# Tuning a nanobody against a nuclear transport factor 2 family protein

Our target is a nuclear transport factor 2 family protein from the Sinorhizobium/Ensifer group.

Target: MVAVVEQFFAAINDRRIHDVLKAFLCGAVVNDQLTEYEGYDAIAAWLRRDLFDQHASIVAVQHTVRATGVVSMVEMTGDFAGLGLPEPLVLSWYFSIANGSIDQLVILRTAL

Starting nanobody, numbered sequentially: EVQLVESGGGLVQAGGSLRLSCVASGITVSDNVMAWYRQPPGNERDWVATIFEDITPYADSVKGRFTVSRDNAKNTLYLQMNSLEPEDTATYYCWDFRSRIWGQGTLVTVSS

Folding the sequences together gives this model.
């Protein structure tokens, strides 16, 4: 499970959007601060607008593995100072993983 | 059909305790990322706590006073609230990130 998450973060950092989308199951949901993005088109729009256009760079500080997924503590840098957010932005990424693919991703602005 | 039913709210004096319950049907509480949110009068919903397996992060304002837990046999999520303060006055909502269902909420009023 950690390898899936590490490859996912590497693909985001390299702007490899096709590889990022392939990590998700069809019909997967990303919840970013209570905003939901369901399916490939919505997730792609979220990646472009909120990560790539903000020049986001993600460093996973810690992974906590459980039976149904991984929780990653992440430090994110990018163009967030203009949005009133701290830099680095510390986030918890909750990955629900089924058969090597992400079926749900929940992102909260709290450290573990 | 997925339903979440919150209960246990009420009027309590500052320093008191309440335990909120969220009974789920149509989902299995133990398999999901779930959360408690609260909406103070005239304000937006604020995150309170999340539960994913044994991982239970809390908002700073409630850390040390509130405990989230679950009873898998009863398919129920709990929020134990201790040392209640007037600023804890809000409608408390249970949330399931997978089904994207809110409960109807349960009102907690903390008097000084």
């Amino acid at each position: 499970m950690v390898a899936v998450v590490e490859q996912f973060f590497a693909a985001i950092n390299d702007r490899r959007i096709h590889d990022v989308l392939k990590a998700f199951l069809c019909g997967a949901v990303v919840n970013d601060q209570l905003t939901e993005y369901e399916g490939y088109d919505a997730i792609a729009a979220w990646l472009r607008r909120d990560l790539f256009d903000q020049h986001a760079s993600i460093v996973a500080v810690q992974h906590t593995v459980r039976a149904t997924g991984v929780v990653s503590m992440v430090e994110m840098t990018g163009d967030f100072a203009g949005l009133g957010l701290p830099e680095p932005l510390v986030l918890s990424w909750y990955f629900s993983i089924a058969n090597g693919s992400i079926d749900q991703l929940v992102i909260l602005r709290t450290a573990l | 059909e997925v339903q979440l039913v919150e209960s246990g709210g009420g009027l309590v004096q500052a320093g008191g305790s309440l335990r909120l319950s969220c009974v789920a049907s149509g989902i299995t509480v133990s398999d999901n990322v779930m959360a408690w949110y609260r909406q103070p009068p005239g304000n937006e919903r604020d995150w309170v706590a999340t539960i994913f397996e044994d991982i239970t992060p809390y908002a700073d304002s409630v850390k040390g006073r509130f405990t989230v837990s679950r009873d898998n046999a009863k398919n129920t999520l709990y929020l134990q609230m201790n040392s209640l303060e007037p600023e804890d006055t809000a409608t408390y909502y249970c949330w399931d990130f997978r089904s994207r269902i809110w409960g109807q909420g349960t009102l907690v009023t903390v008097s000084s």

Every structure and outcome here is computed, and nothing is measured at the bench.

## 1. F97Y+R98N

We begin in the binder's CDR3. F97 rests against the target's N31, L34 and V106, with a backbone hydrogen bond to Q104. R98 also touches the target's Q104 and forms a salt bridge with D103.

If we make F97Y+R98N, the binder is predicted to bind much worse. The mutant cannot be placed reliably. Losing the positive charge may hurt, but so may the added hydroxyl.

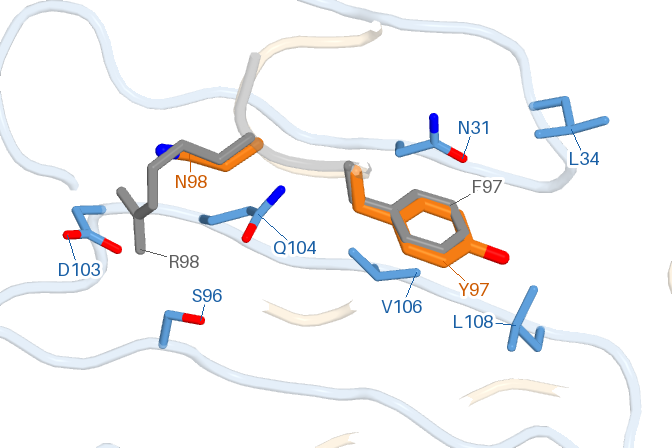
F97Y+R98N laid onto the earlier pose near the target's L34, D103 and Q104, with old side chains gray, new ones orange and target residues blue. Throughout, dashed lines are the polar contacts of just the one model drawn; the text follows the consensus of the predictions, so the two can differ.

## 2. V33L+F52E

V33, in CDR1, meets the target's Y94 and V106. F52, in CDR2, lies against the target's G69, V71 and Y94.

The modelled V33L+F52E complex holds less tightly than the current lead, still our starting design. No dependable pose emerges. A carboxylate probably suits this greasy patch poorly, though the larger leucine could also crowd it.

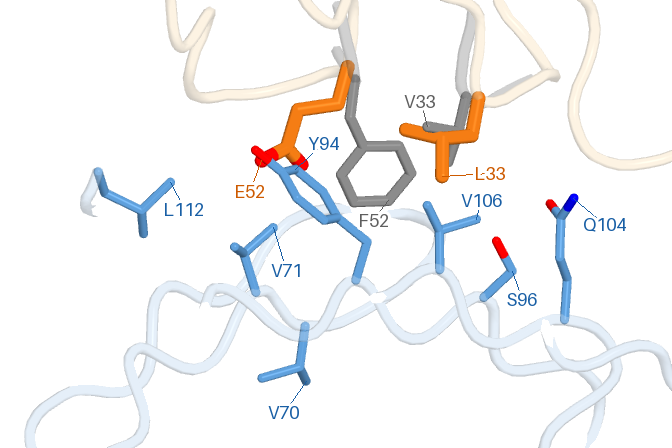
V33L+F52E laid onto the earlier pose, beside the target's V71, Y94 and V106.

## 3. R98F+R100Q

Now we change both CDR3 arginines. R98 pairs with the target's D103, and R100 with the target's E36 and E38.

The mutant's predicted affinity is far lower, and its position is uncertain. Neither replacement carries a charge, so we probably leave those acids without partners.

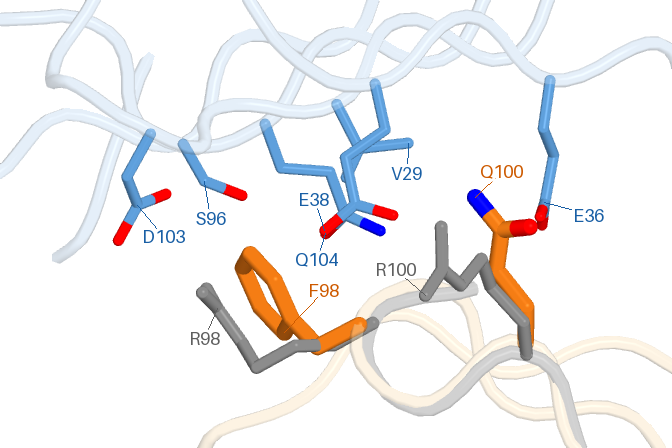
R98F+R100Q laid onto the earlier pose, near the target's E36, E38 and D103.

## 4. R98I

Here R98 changes alone, from the arginine that meets the target's D103 and Q104 to a branched hydrocarbon.

In the model, R98I makes the binder less sticky. We again have no trustworthy pose, but the cost belongs to this position, plausibly to its salt bridge.

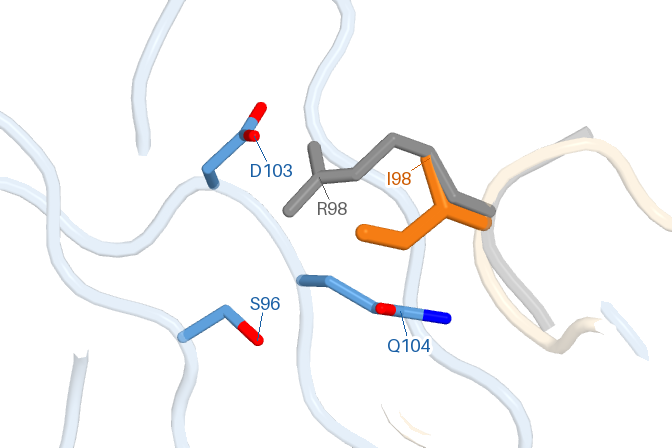
R98I with the target's S96, D103 and Q104.

## 5. T50I+P57D

Over to CDR2. T50 sits against the target's Y94 and L108, while P57 only grazes the target's Y94, T110 and A111.

T50I+P57D greatly increases predicted affinity, and this becomes the current lead. I50 keeps the same partners, and D57 brushes the target's S92, Y94 and T110. Elsewhere, the binder's V33 lets go of the target's V106, and the binder's W95 leaves the target's L34. These contacts do not explain the gain, and we cannot credit either change alone.

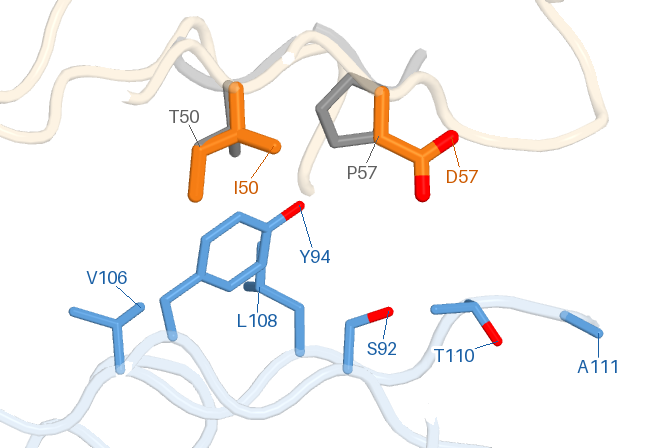
T50I+P57D among the target's S92, Y94, L108 and T110.

## 6. T28D+E53V

T28, in CDR1, has no lasting contact with the target. E53, in CDR2, leans on the target's R66 and hydrogen-bonds to the side chain and backbone of T68.

T28D+E53V is expected to render the binder less potent at binding. D28 finds no partner, and V53 keeps the contact with R66 but loses the hydrogen bonds. That loss could matter, as could an indirect effect of the new charge.

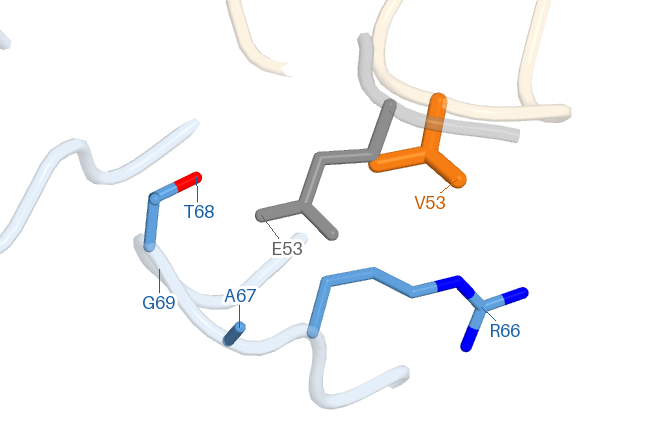
E53V beside the target's R66, A67 and T68.

## 7. I50T+E53V

This mutant restores threonine at position 50, facing the target's Y94 and L108, and again replaces E53, the partner of the target's R66 and T68.

With I50T+E53V, the binder is predicted to bind better, so we carry both forward alongside D57. T50 keeps its neighbours, and V53 touches only R66. The binder's V33 gains contact with the target's Y94 and V106, and the binder's F52 reaches the target's F95. Perhaps the smaller threonine lets this face settle closer. Evidently we can do without both I50 and the hydrogen bonds from E53.

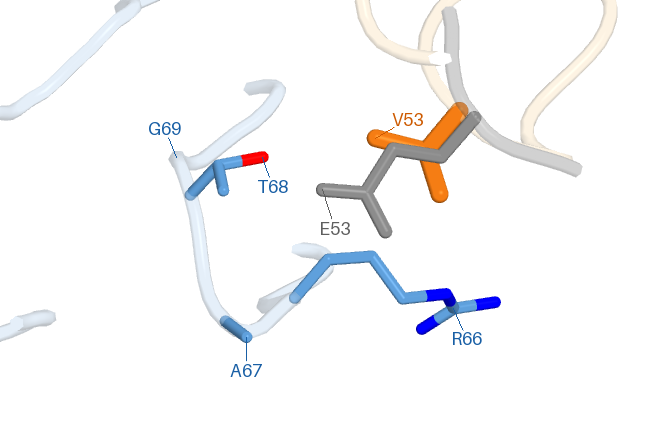
E53V with the target's R66, T68 and G69.

## 8. D57N+F97S

In the current lead, D57 hydrogen-bonds to the target's S92 and T110. F97 covers the target's N31, L34, V106 and L108.

The D57N+F97S complex is computed to hold about as tightly, and we keep the current lead. N57 bonds to the target's Y94 instead. S97 loses the ring's packing but retains the backbone bond to the target's Q104 and adds a hydrogen bond there. The binder's W95 picks up the target's N31, and the binder's R98 bonds to the target's S96. These new contacts may offset the missing ring.

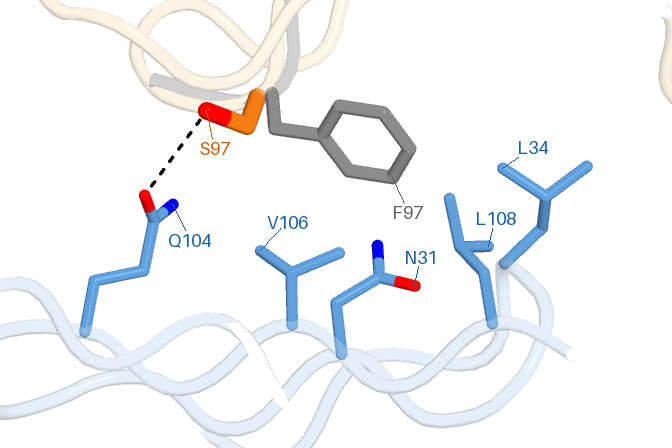
F97S near the target's N31, L34, Q104 and V106.

## 9. F52M

Next we swap the ring of F52, lying against the target's G69, V71, Y94 and F95, for a flexible chain.

Predicted affinity is far below that of the current lead, with no reliable pose. Methionine is hydrophobic too, which suggests that the flat, rigid shape matters.

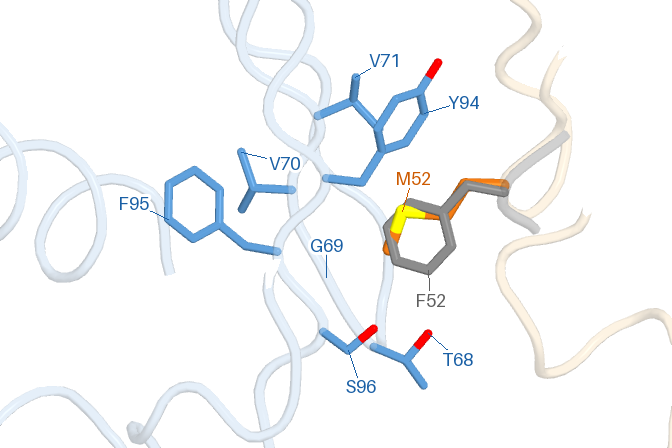
F52M beside the target's G69, V71, Y94 and F95.

## 10. T50D+F52L

T50 and F52 both touch the target's Y94, with T50 also meeting L108 and F52 reaching across to V71.

In the model, T50D+F52L makes the binder much less sticky, and its placement is unclear. Burying a charge and removing the ring are both plausible costs.

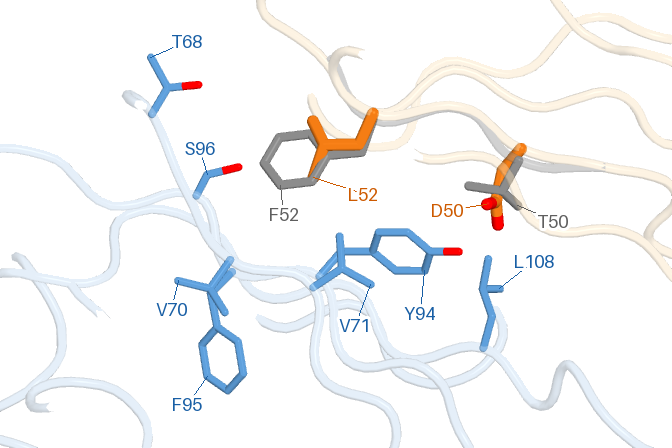
T50D+F52L laid onto the earlier pose, near the target's V71, Y94 and L108.

## 11. R98Y

We return to R98, which pairs with the target's D103 and lies along Q104, and try tyrosine.

R98Y sharply decreases predicted affinity. Y98 just skims Q104, and the salt bridge is gone. As with isoleucine, bulk seems a poor substitute for charge.

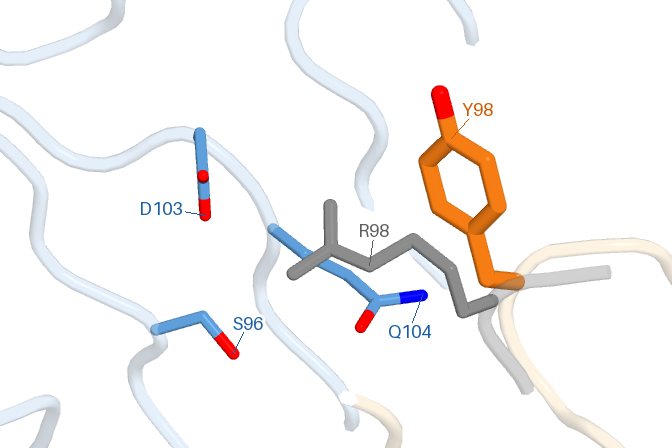
R98Y with the target's S96, D103 and Q104.

## 12. F52L+R100K

F52 occupies the patch around the target's V71, Y94 and F95, while R100 bridges the target's E36 and E38.

F52L+R100K is expected to leave the binder far less potent at binding. L52 stays on the patch but misses F95, and K100 pairs only with E36. Despite some new contacts elsewhere, the binder's F97 loses its backbone bond to the target's Q104, and the binder's W102 leaves the target's L34. Both replacements keep the general chemistry, so shape and reach may be what they lack.

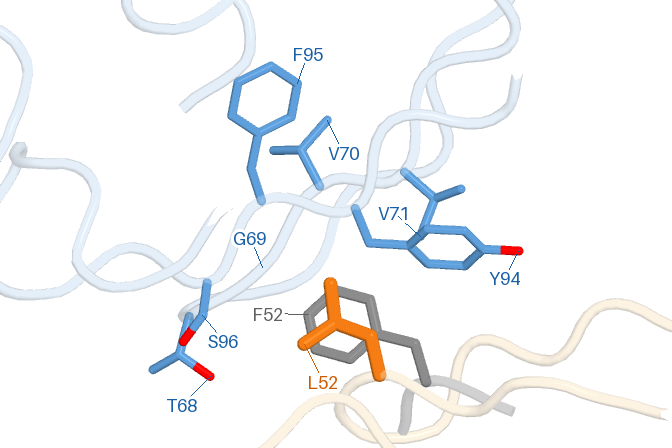
F52L near the target's V71, Y94 and F95.

## 13. F52I+D57L

This mutant replaces both the ring against the target's V71 and Y94 and the aspartate bonded to the target's S92 and T110.

If we make F52I+D57L, predicted binding is much worse, and no convincing pose appears. Isoleucine probably cannot mimic the ring, and leucine's side chain cannot hydrogen-bond. Either could contribute.

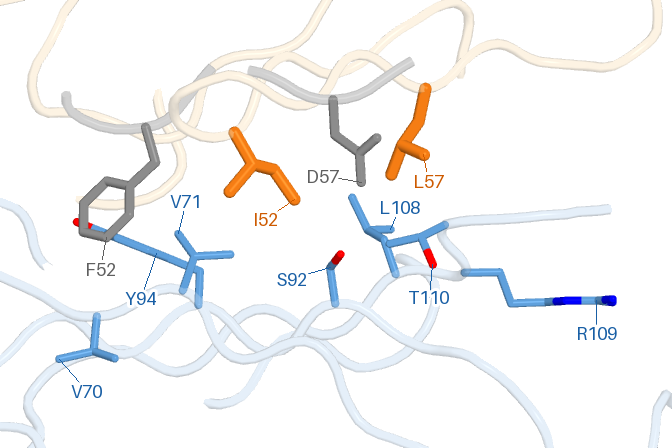
F52I+D57L among the target's V71, S92, Y94 and T110.

## 14. I55F+Y58L

Still in CDR2, I55 nestles against the target's T64, R66 and V71. Y58 makes only glancing contact with the target's T110.

The modelled complex is far less tight than the current lead. F55 trades R66 for the target's Y94, L58 has no persistent partner, and the binder's F52 loses the target's F95. The new ring may disturb F52, though Y58 could also be supporting the loop.

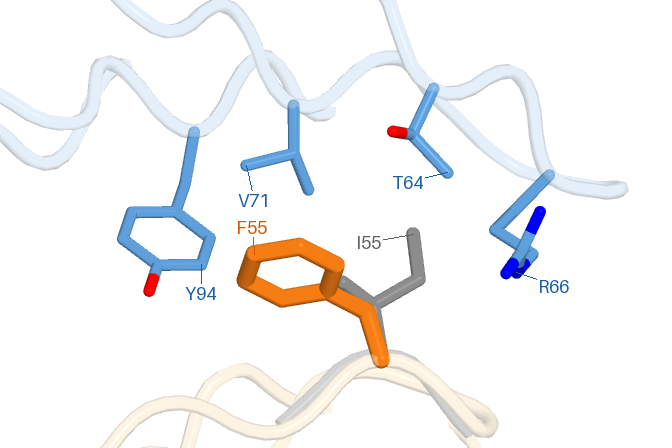
I55F beside the target's T64, R66, V71 and Y94.

## 15. D31I

In CDR1, D31 touches the target's T68, and we make it hydrophobic.

The mutant's computed affinity is far lower. I31 makes no stable contact, and the binder's R98 slips off the target's Q104. That seems little for so large a drop, so the aspartate may also help shape the loop.

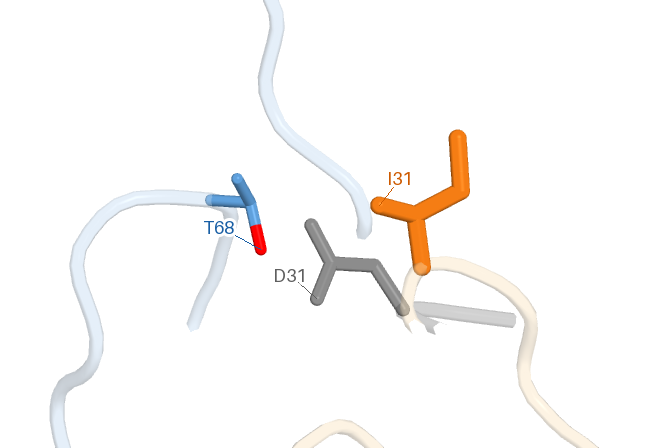
D31I with the target's T68.

## 16. W95L

W95, at the base of CDR3, presses against the target's L34. Leucine is considerably smaller.

In the model, W95L makes the binder stickier, and it becomes the current lead. Yet L95 hardly reaches L34, so added contact is not the explanation. Removing bulk may let the surrounding residues sit more comfortably.

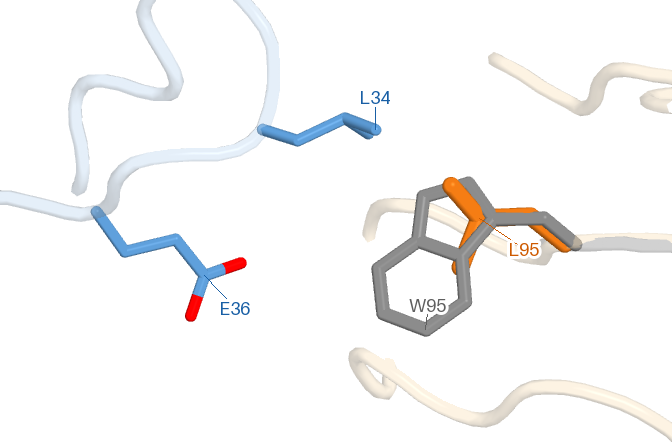
W95L near the target's L34 and E36.

## 17. I55L+L95W

Here we replace I55, against the target's T64, R66 and V71, with its isomer. We also turn L95, which just grazes the target's L34, back into tryptophan.

I55L+L95W greatly decreases predicted affinity. L55 keeps the same partners, and W95 rests on L34 again. Undoing the previous gain probably explains part of the loss, and its size hints that the branching of residue 55 matters too.

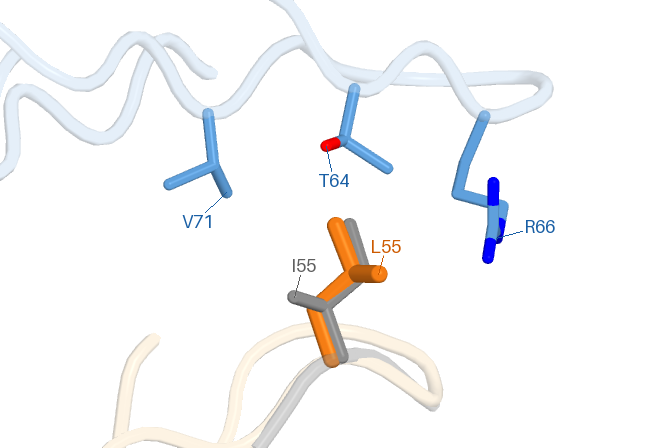
I55L with the target's T64, R66 and V71.

## 18. F52H+R98I

We give position 52 a polar ring in place of the one against the target's G69, V71, Y94 and F95. We also replace R98, the partner of the target's D103.

F52H+R98I is predicted to render the binder far less potent at binding. H52 leaves G69 but hydrogen-bonds to the target's S96 and F95 backbone. I98 touches the target's V29 and Q104, with no salt bridge. The binder's F97 loses its bond to the target's Q104, and the binder's R100 loses the target's E38. The new hydrogen bonds apparently cannot repay these losses.

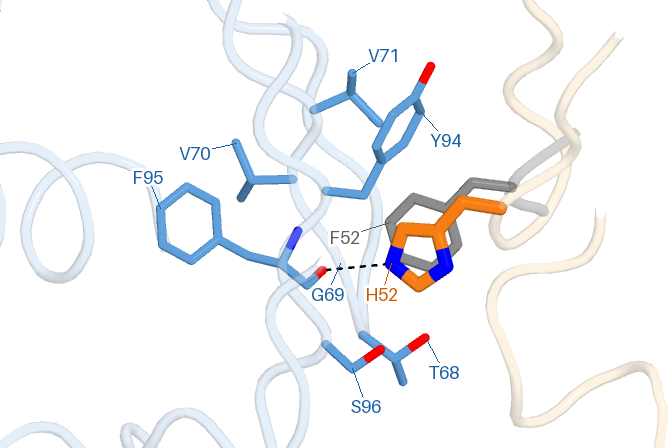
F52H among the target's V71, Y94, F95 and S96.

## What this target wants

Our best design is mutant 16, which carries E53V+P57D+W95L. It has a confidently modelled interface and is predicted to bind far better than the start.

Final sequence: EVQLVESGGGLVQAGGSLRLSCVASGITVSDNVMAWYRQPPGNERDWVATIFVDITDYADSVKGRFTVSRDNAKNTLYLQMNSLEPEDTATYYCLDFRSRIWGQGTLVTVSS

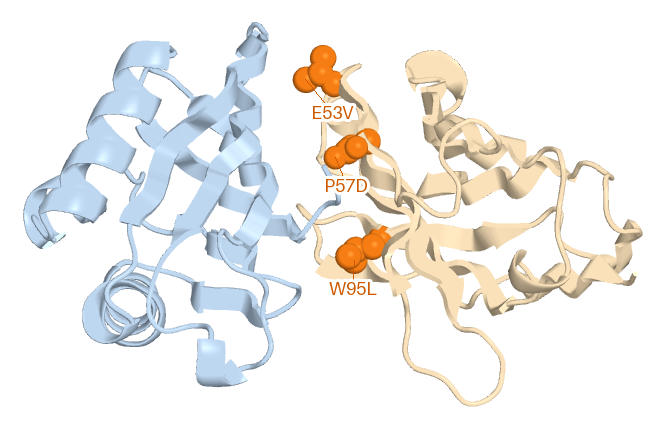
The final complex, with the target pale blue, the binder pale orange and side chains that differ from the start as orange spheres.

The predictions favor a closely fitted, largely hydrophobic CDR2: phenylalanine at 52 against the target's V71, Y94 and F95, isoleucine at 55 beside it, and the small, uncharged T50 against the target's Y94 and L108. The binder's V53 and D57 come along in improved mutants, though neither is tested alone, and D57 has no firm contact in the final model.

In CDR3, they favor arginine at 98 for the target's D103 and, less conclusively, arginine at 100 for the target's E36 and E38. Leucine is preferred to tryptophan at 95. F97 covers the target's L34 and V106, but serine is tolerated there alongside D57N.

The predictions argue against replacing F52, removing the charge at 98, or exchanging the binder's D31 for isoleucine. And they ask us to treat even conservative swaps at 55 and 100 with care.